# Design review: a minibinder against a Streptomyces STAS domain protein

The target, a STAS domain-containing protein from Streptomyces: MEATHARTAQEAVVTLDPHRSTQNAPVWIAEAGGRHAVLAFSGTLDSDALQVLEELLMDPRLREPTDWTLEMSGLENIDLASAYALMRAVTRAPKPVSLTVRGARPAVHRVLRQAGLDTVVTYAE

The starting binder, 87 residues long: MDEYEKKLKEEALEIGKKLAEEKIGEEVEEEEIEVDSITRNGYLIVFITIRKRRGDKNLYIYILFIIKKKKKKNKIKRFLLQIVLRR

The two are predicted to dock like this:
Amino acid sequence: MEATHARTAQEAVVTLDPHRSTQNAPVWIAEAGGRHAVLAFSGTLDSDALQVLEELLMDPRLREPTDWTLEMSGLENIDLASAYALMRAVTRAPKPVSLTVRGARPAVHRVLRQAGLDTVVTYAE
Amino acid sequence: MDEYEKKLKEEALEIGKKLAEEKIGEEVEEEEIEVDSITRNGYLIVFITIRKRRGDKNLYIYILFIIKKKKKKNKIKRFLLQIVLRR
């Protein structure tokens, strides 16, 4: 008869990351399947949102799609550091990305152009 | 990357480093610098990230050069510098 060590009911593993999974994130993946990914934006992308953006841009769901849409109709403002992160992610993608920007207001368009997105856009008409 | 583009990248890095040092009033060490580049559509694009520790946070300096390559001379078409204090 072999003595059984205390094996207890499995303890609850609490994953406390409410900031990671909260609604109202300034950017999220709205769609990612096959060849197409949609990144949706809302509110203001400033330095406080930069880490969220950088983590999203490393999401494995973005590795395969070669057609990215940036849905920016809900985006009021973006700072240069966030535009830099977008530019770097698109530039470093393993395959050339066809980038489409939808709904960006004039102020947002100006920042994206300053960050050079116009040099890497592939229009998919 | 050809030898000419490597030279342009090195020049951009030196310019970016000096600008960052002027802006923050401190020297930047090689270990604090990350540089990448890519060529697309006749542009050389150089990304420079400088990280300086500030207690429990870091000062990040993001520098972007967008260089239009031309036969006789190259022109910096766009230059960005942004400084962010972040974790």
């Amino acid at each position: 008869m072999e003595a059984t060590h205390a094996r207890t009911a499995q303890e609850a593993v609490v994953t406390l990351d409410p900031h990671r999974s909260t609604q109202n994130a300034p950017v999220w993946i709205a769609e990612a399947g096959g060849r197409h990914a949609v990144l949706a934006f809302s509110g203001t992308l400033d330095s406080d949102a930069l880490q969220v953006l950088e983590e999203l841009l490393m999401d494995p769901r973005l590795r395969e799609p070669t057609d990215w849409t940036l849905e920016m109709s809900g985006l009021e403002n973006i700072d240069l550091a966030s535009a830099y992160a977008l530019m770097r992610a698109v530039t470093r993608a393993p395959k050339p990305v066809s980038l489409t920007v939808r709904g960006a207001r004039p102020a947002v368009h100006r920042v994206l152009r300053q960050a050079g997105l116009d040099t890497v856009v592939t229009y998919a008409e | 990357m050809d030898e000419y583009e490597k030279k342009l990248k090195e020049e951009a890095l030196e310019i970016g480093k000096k600008l960052a040092e002027e802006k923050i009033g401190e020297e930047v060490e090689e270990e604090e610098i990350e540089v990448d580049s890519i060529t697309r559509n006749g542009y050389l694009i150089v990304f420079i990230t400088i990280r300086k520790r500030r207690g429990d946070k870091n000062l990040y300096i993001y520098i972007l050069f967008i260089i239009k390559k031309k036969k006789k001379k190259n022109k910096i078409k766009r230059f960005l510098l942004q400084i962010v204090l972040r974790r």

The binder lays a four-stranded sheet across a largely helical site. Strands 2 and 3 cover target Tyr84, Met87 and Thr91, while strand 1 meets target Arg88 and Arg92, and strand 4 spans from target Glu54 to Asp118. Every structure and effect on binding described here comes from computation, not experiment.

Replacements are always in the binder, and each variant is compared with its parent, the best design up to that point.

## The outer strands and their surroundings

In terms of predicted binding, Glu34 to Val with Ile38 to Met and Tyr62 to Asp is neither a gain nor a loss, so the parent stays. Position 34 gives up its salt bridge to target Arg88, and Asp62 forms one instead, while shedding the tyrosine's contacts with target Leu50 and Ala81. Met38 reaches beyond target Thr91 to Val90 and Val120. The pose shifts, and these trades may cancel.

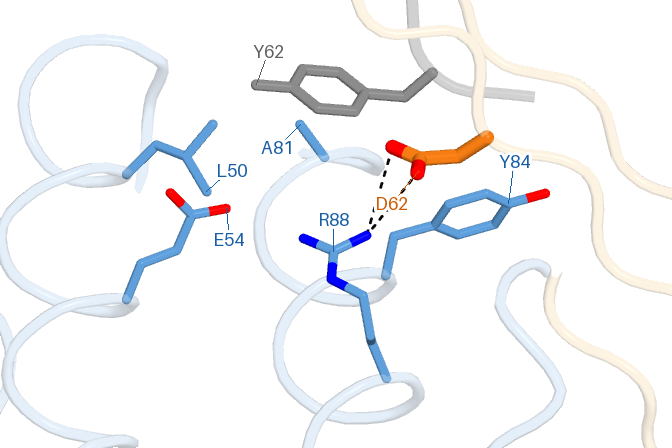
Tyr62 to Asp near target Leu50, Ala81, Tyr84 and Arg88, with the old side chain gray, the new one orange and target residues blue. Throughout, dashed lines are the polar contacts of just the one model drawn; only those that persist from model to model count as bonds in the text.

If Ser37 to Ala and Arg78 to Phe are made, binding is likely to be comparable, and the parent is kept. Position 37 has no lasting target contact either way. On strand 4, Phe78 only grazes the surface, losing the arginine's salt bridge to target Asp118 and hydrogen bond to the backbone of Arg113. New contacts from binder Ile66 to target Gly116 and Thr119 may compensate.

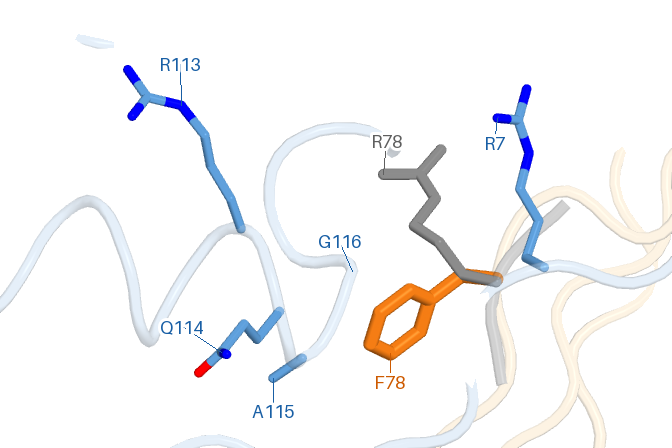
Arg78 to Phe near target Arg113, Gln114 and Gly116, with the old binder laid onto the new pose.

Tyr4 to Glu, in the first helix, with Ser37 to Ala seems to help predicted binding greatly, and this variant becomes the parent. Neither position holds a steady target contact before or after, so direct contacts do not explain the gain. The pose shifts: binder Arg40 hydrogen-bonds to the backbone of target Thr91, Ile45 meets that same residue, and Gln82 loses its hydrogen bonds. An indirect effect on how the sheet sits is plausible.

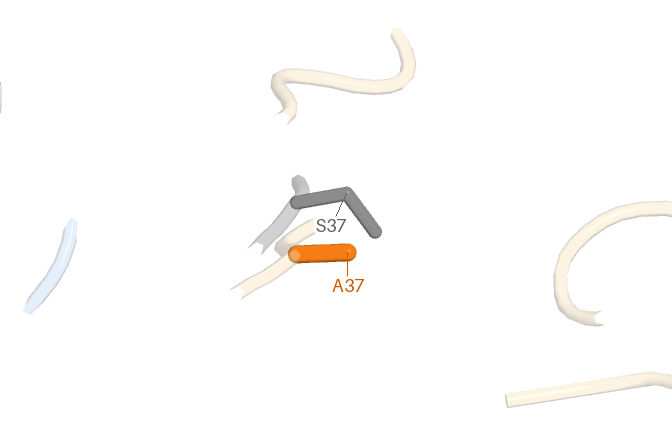
Ser37 to Ala, with no target residue close enough to be drawn.

## Strand 2 and the helix bearing target Tyr84

Modelled binding by the variant with Tyr43 to Val and Phe47 to Tyr trails the parent's by far. The short valine hardly reaches target Thr119, where the tyrosine rested. Phe47 lay against target Tyr84, Met87, Arg88 and Thr91; Tyr47 keeps Tyr84 and Met87 and hydrogen-bonds to the backbone of target Ala115. Binder Ile45 also leaves target Met87 and Thr91, so the new bond may come at the cost of nonpolar contact.

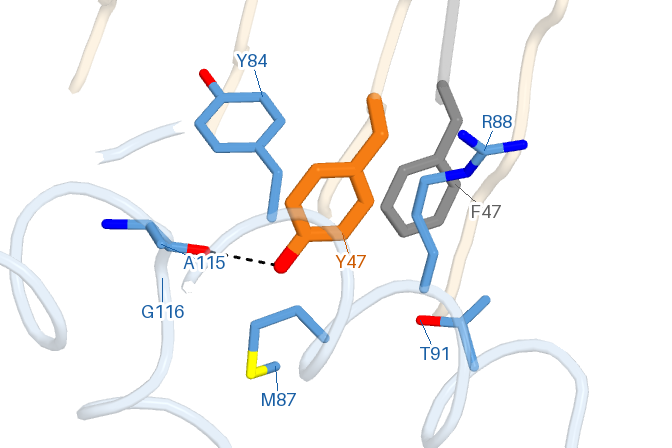
Phe47 to Tyr among target Tyr84, Met87, Arg88, Thr91 and Ala115.

Checked in silico, Phe47 to Asn with Leu64 to Phe looks like a downgrade. Asn47 offers only a hydrogen bond to target Thr91. On strand 3, position 64 leaves target Tyr84 and Ala115, and its new ring takes over Met87, Arg88 and Thr91. The binder adopts a different pose, suggesting that the ring cannot simply move between strands.

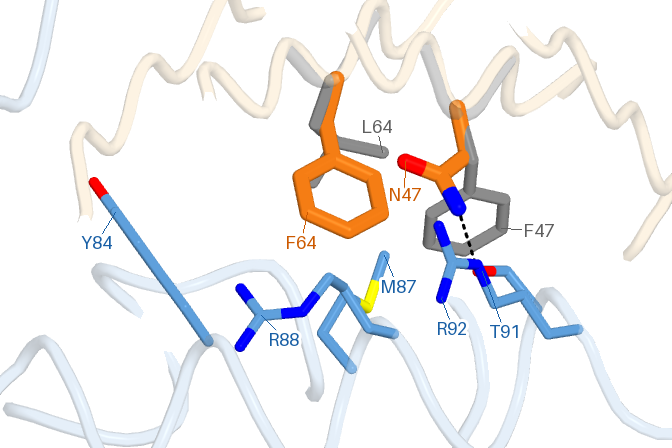
Leu64 to Phe and Phe47 to Asn near target Met87, Arg88 and Thr91, with the old binder laid onto the new pose.

Phe47 to Leu with Arg86 to His hurts computed binding badly. Leucine touches the same target residues as the phenylalanine. On strand 4, His86 stays against target Leu50 but, shorter and mostly uncharged, loses the salt bridge to Glu54. That loss is a plausible cause, although the pose also shifts and the replacements are not tested separately.

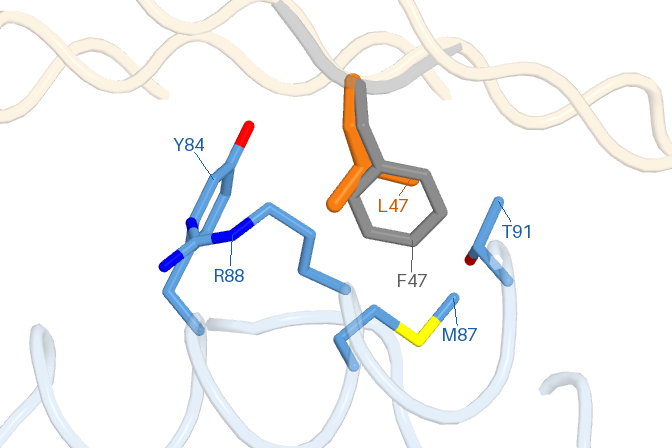
Phe47 to Leu against target Tyr84, Met87, Arg88 and Thr91, with the old binder laid onto the new pose.

## The rim near target Arg92 and Ala115

For predicted binding, Asp36 to Ala with Leu80 to Met is a step backward. Ala36 lies against target Thr91 and Arg92 but cannot keep the aspartate's salt bridge to Arg92, which binder Glu34 picks up. Met80 touches target Tyr84 where the leucine touched Ala115. In the shifted pose, the backbone of binder Ile48 loses its hydrogen bond to target Tyr84, which may contribute.

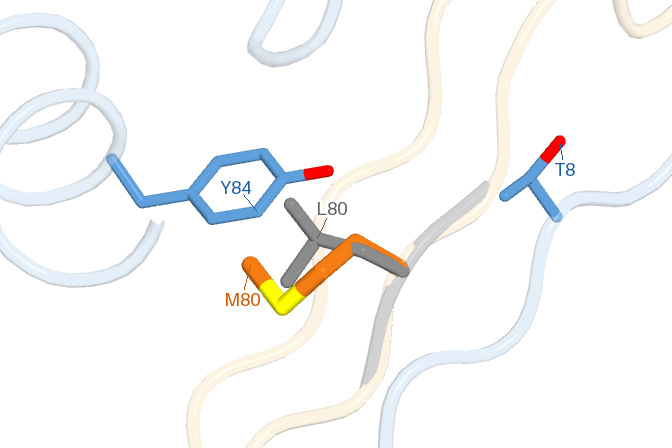
Leu80 to Met near target Thr8 and Tyr84, with the old binder laid onto the new pose.

With Asp36 to Ala and Val84 to Gln, binding is likely to be much poorer. Ala36 again forfeits the salt bridge to target Arg92, and binder Ile48 again loses its bond to target Tyr84. Binder position 84 only brushes the surface around target Ala81, before and after. Its contacts say little about why this pair fares so badly, though glutamine generally favors a strand less than valine does.

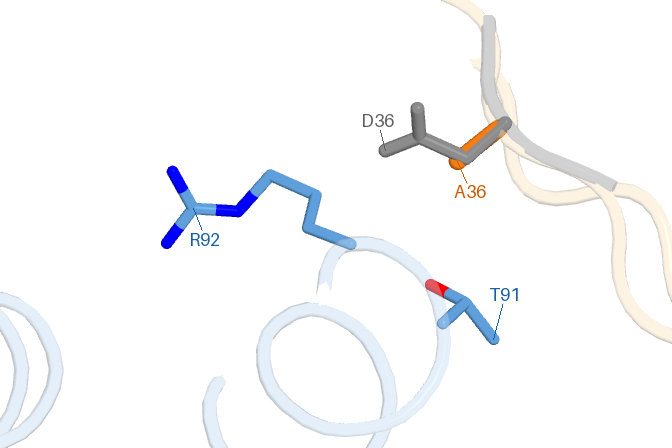
Asp36 to Ala beside target Thr91 and Arg92, with the old binder laid onto the new pose.

## The sheet face from target Tyr84 to Thr119

Combining Tyr43 to Trp, Phe47 to Met and Arg78 to Glu seems to hurt binding in the model. Trp43 preserves the contact with target Thr119, while Met47 keeps the phenylalanine's partners except Thr91. Glu78 makes no lasting contact, abandoning target Arg113 and Asp118. Repulsion from Asp118 could explain why this fares worse than the earlier Phe78 variant, though the other replacements may share the blame.

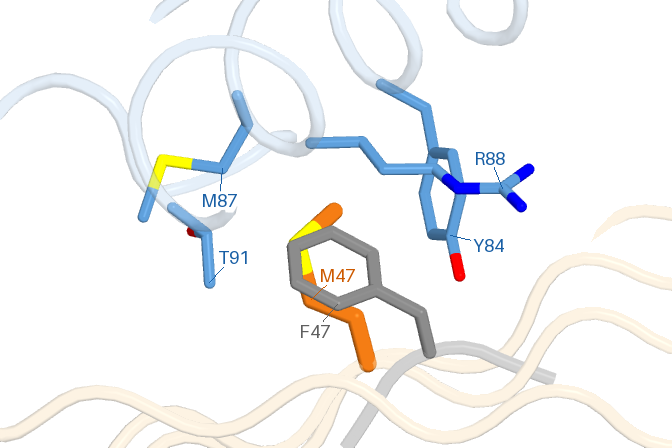
Phe47 to Met among target Tyr84, Met87, Arg88 and Thr91.

Predicted binding with Tyr43 to Phe and Phe47 to Gln resembles that of the parent, which is retained. Phe43 still rests on target Thr119 without the hydroxyl. Gln47 lies along target Tyr84 and Arg88 and hydrogen-bonds to Tyr84, but leaves Met87 and Thr91. A polar residue is evidently tolerated here, although in a different pose.

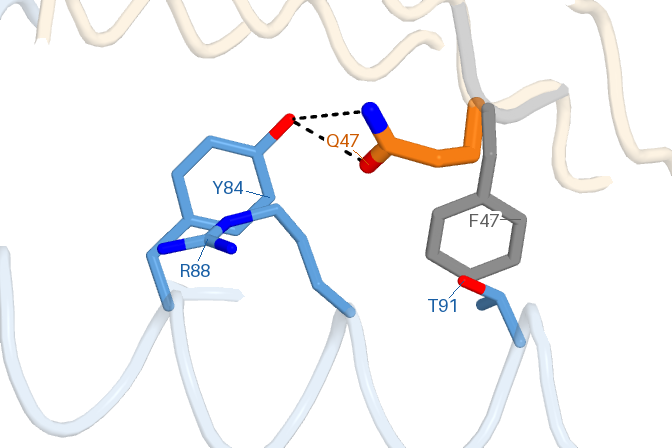
Phe47 to Gln near target Tyr84, Arg88 and Thr91, with the old binder laid onto the new pose.

In silico, Tyr43 to Phe with Leu80 to Gln looks like a major downgrade. Gln80 trades a nonpolar contact with target Ala115 for contact with Gln114 and a hydrogen bond to its backbone. The pose shifts, Phe43 this time loses target Thr119, and binder Thr49 loses its hydrogen bond to target Tyr84. The new polar contact apparently does not repay these losses.

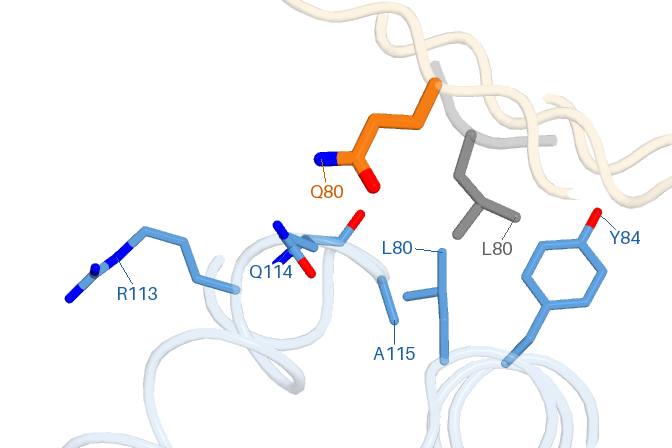
Leu80 to Gln near target Tyr84, Gln114 and Ala115.

Ile38 to Met, Phe47 to Thr and Leu64 to Ala together help predicted binding, and all are carried into a new parent. Met38 extends from target Thr91 to Val90 and Val120, a patch suited to a long, flexible nonpolar chain. Thr47 retains target Tyr84 and Thr91, and Ala64 only Tyr84. Smaller central residues may let the sheet settle better, but no replacement earns the credit alone: Met38 also appeared in a neutral variant.

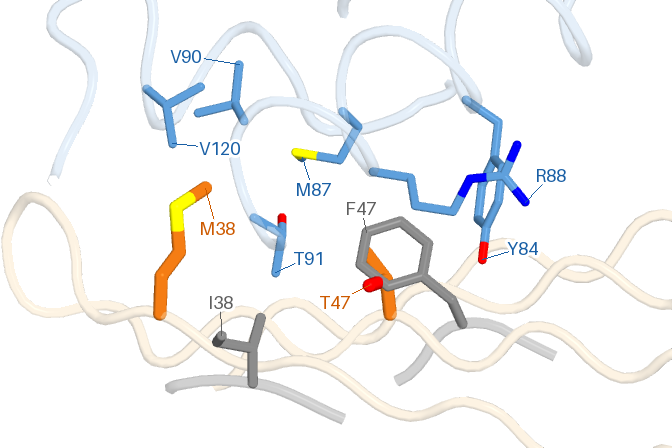
Phe47 to Thr and Ile38 to Met near target Tyr84, Val90, Thr91 and Val120.

## Around target Met87 and Tyr84

Glu34 to Tyr with Ile45 to Lys is a long step backward in predicted binding. In the parent, Glu34 pairs with target Arg92 and Ile45 lies against target Met87. The variant cannot be placed reliably, so its contacts are unknown. Removing a charge pair while putting a charge on a nonpolar patch is a plausible cause.

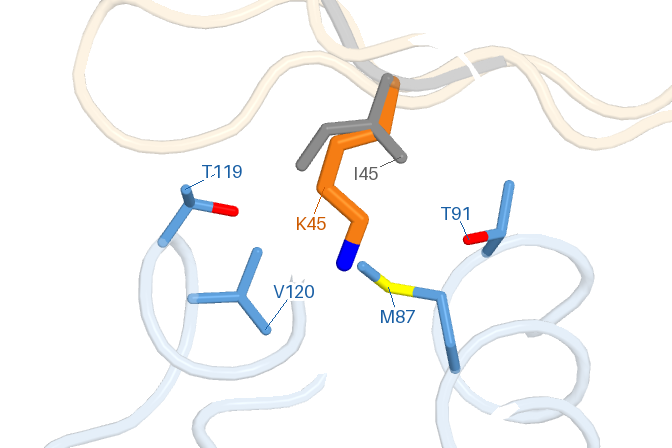
Ile45 to Lys near target Met87, Thr91, Thr119 and Val120, with the variant laid onto the earlier design's pose.

If Gly25 to Glu and Ile63 to Gly are made, binding is expected to be far poorer. Loop position 25 has no steady target contact in either form. The backbone of Ile63 hydrogen-bonds to target Tyr84, whereas Gly63 scarcely meets it, and binder Ile48 and Thr49 lose their bonds to that tyrosine too. Glycine has the same backbone groups, so its flexibility may be loosening the sheet that positions them.

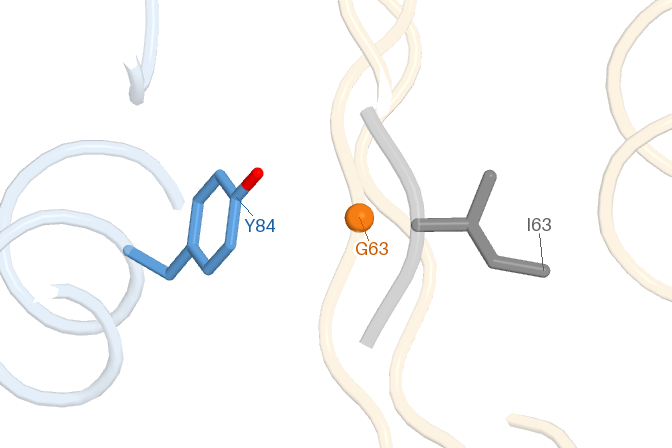
Ile63 to Gly beside target Tyr84.

Ile45 to Leu with Ala64 to Met seems to hurt modelled binding severely. Leu45 only skims target Met87, while position 64 moves from target Tyr84 onto Met87 and Thr91. The pose shifts, and binder Met38 loses target Val90. As with Phe64 earlier, a large side chain here may displace strand 2 from its partners.

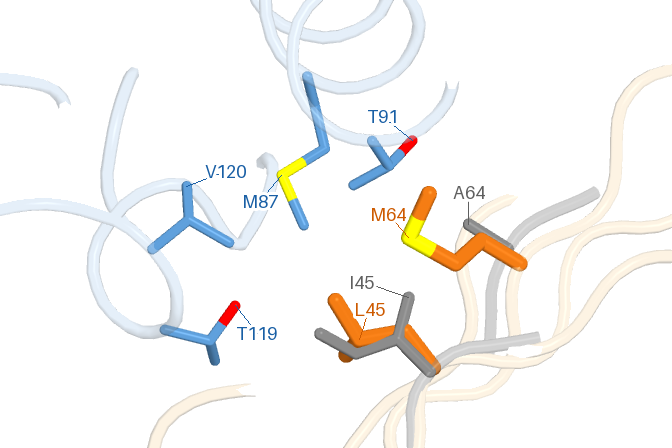
Ile45 to Leu and Ala64 to Met near target Met87 and Thr91, with the old binder laid onto the new pose.

## The edges of the site

Computed binding with Tyr60 to Asp and Gln82 to Phe surpasses the parent's, and this variant takes its place. Position 60 makes no steady target contact either way. On strand 4, Phe82 keeps the glutamine's contacts with target Leu80 and Ala81 and adds Tyr84, which binder Ala64 and Leu80 release. A ring suits this nonpolar patch and is the likelier contributor, though it is not tested alone.

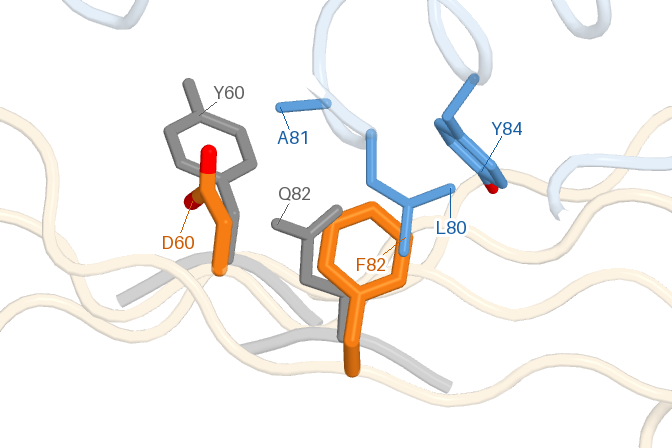
Gln82 to Phe and Tyr60 to Asp, with target Leu80, Ala81 and Tyr84.

Checked computationally, Asp36 to Ser with Arg40 to His looks like a wash, and the parent stands. Ser36 stays against target Thr91 and Arg92 without the salt bridge. His40 keeps target Val120 but loses Pro96 and the hydrogen bond to the backbone of Val97. In the shifted pose, binder Ile45 gains target Thr91 and Val120 and Thr47 gains Met87, perhaps offsetting the polar losses.

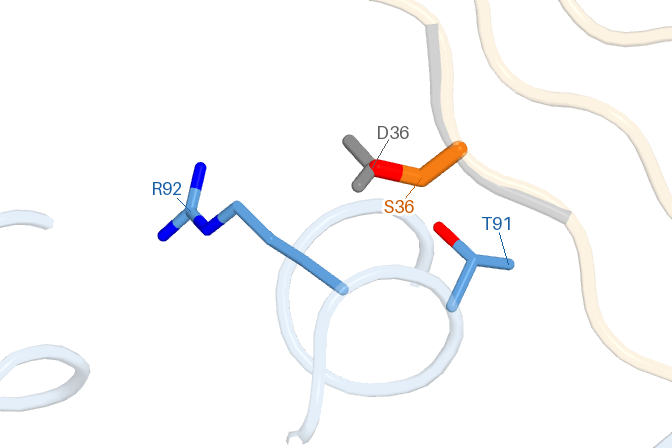
Asp36 to Ser beside target Thr91 and Arg92, with the old binder laid onto the new pose.

Ala37 to Lys, Tyr62 to Arg and Arg78 to Phe together hurt predicted binding heavily. In the parent, Ala37 grazes target Thr91, Tyr62 lies against Tyr84, and Arg78 holds Arg113 and Asp118. No trustworthy placement emerges for the variant. Phe78 was tolerated earlier, so suspicion falls on the new positive charges facing a helix that carries target Arg88 and Arg92.

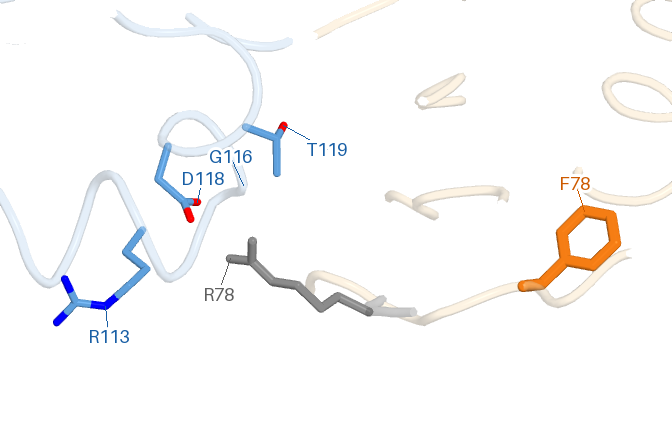
Arg78 to Phe near target Arg113, Asp118 and Thr119, with the variant laid onto the earlier design's pose.

## What the target wants

The best design carries Tyr4 to Glu, Ser37 to Ala, Ile38 to Met, Phe47 to Thr, Tyr60 to Asp, Leu64 to Ala and Gln82 to Phe. It is predicted to bind far better than the start, with a confidently modelled interface.

Its sequence: MDEEEKKLKEEALEIGKKLAEEKIGEEVEEEEIEVDAMTRNGYLIVTITIRKRRGDKNLDIYIAFIIKKKKKKNKIKRFLLFIVLRR

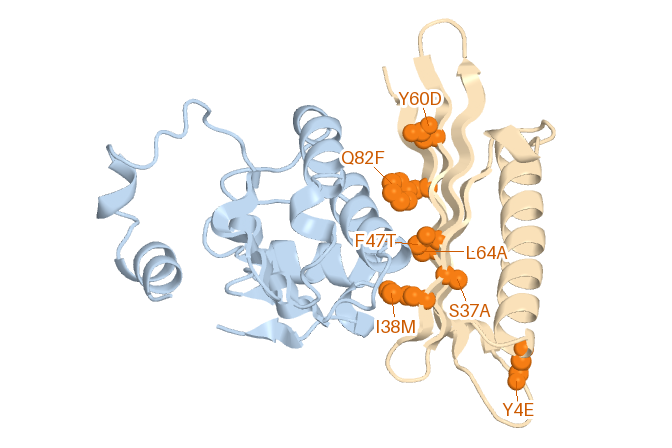
The final complex, with the target pale blue, the binder pale orange and side chains that differ from the start as orange spheres.

The predictions favor an intact sheet built around target Tyr84, with hydrogen bonds from binder Thr49 and the backbones of Ile48 and Ile63, and aromatic contacts from Tyr62 and Phe82. They favor nonpolar side chains at binder 45, against target Met87, and at 38, reaching target Val90, Thr91 and Val120. Small residues at binder 47 and 64 do well together alongside Met38, although other replacements at 47 are neutral at best.

At the rim, the favored design matches charges: binder Glu34 and Asp36 face target Arg88 and Arg92, Arg78 faces Asp118, and Arg86 faces Glu54. The salt bridges from 34, 36 and 78 each disappear in a neutral variant, so they look exchangeable for other contacts.

The predictions disfavor glycine at binder 63, phenylalanine or methionine at 64, replacing Leu80 or Arg86, and new positive charge at 37, 45 or 62. Each warning comes from combined replacements, so it marks a suspect rather than an isolated cause.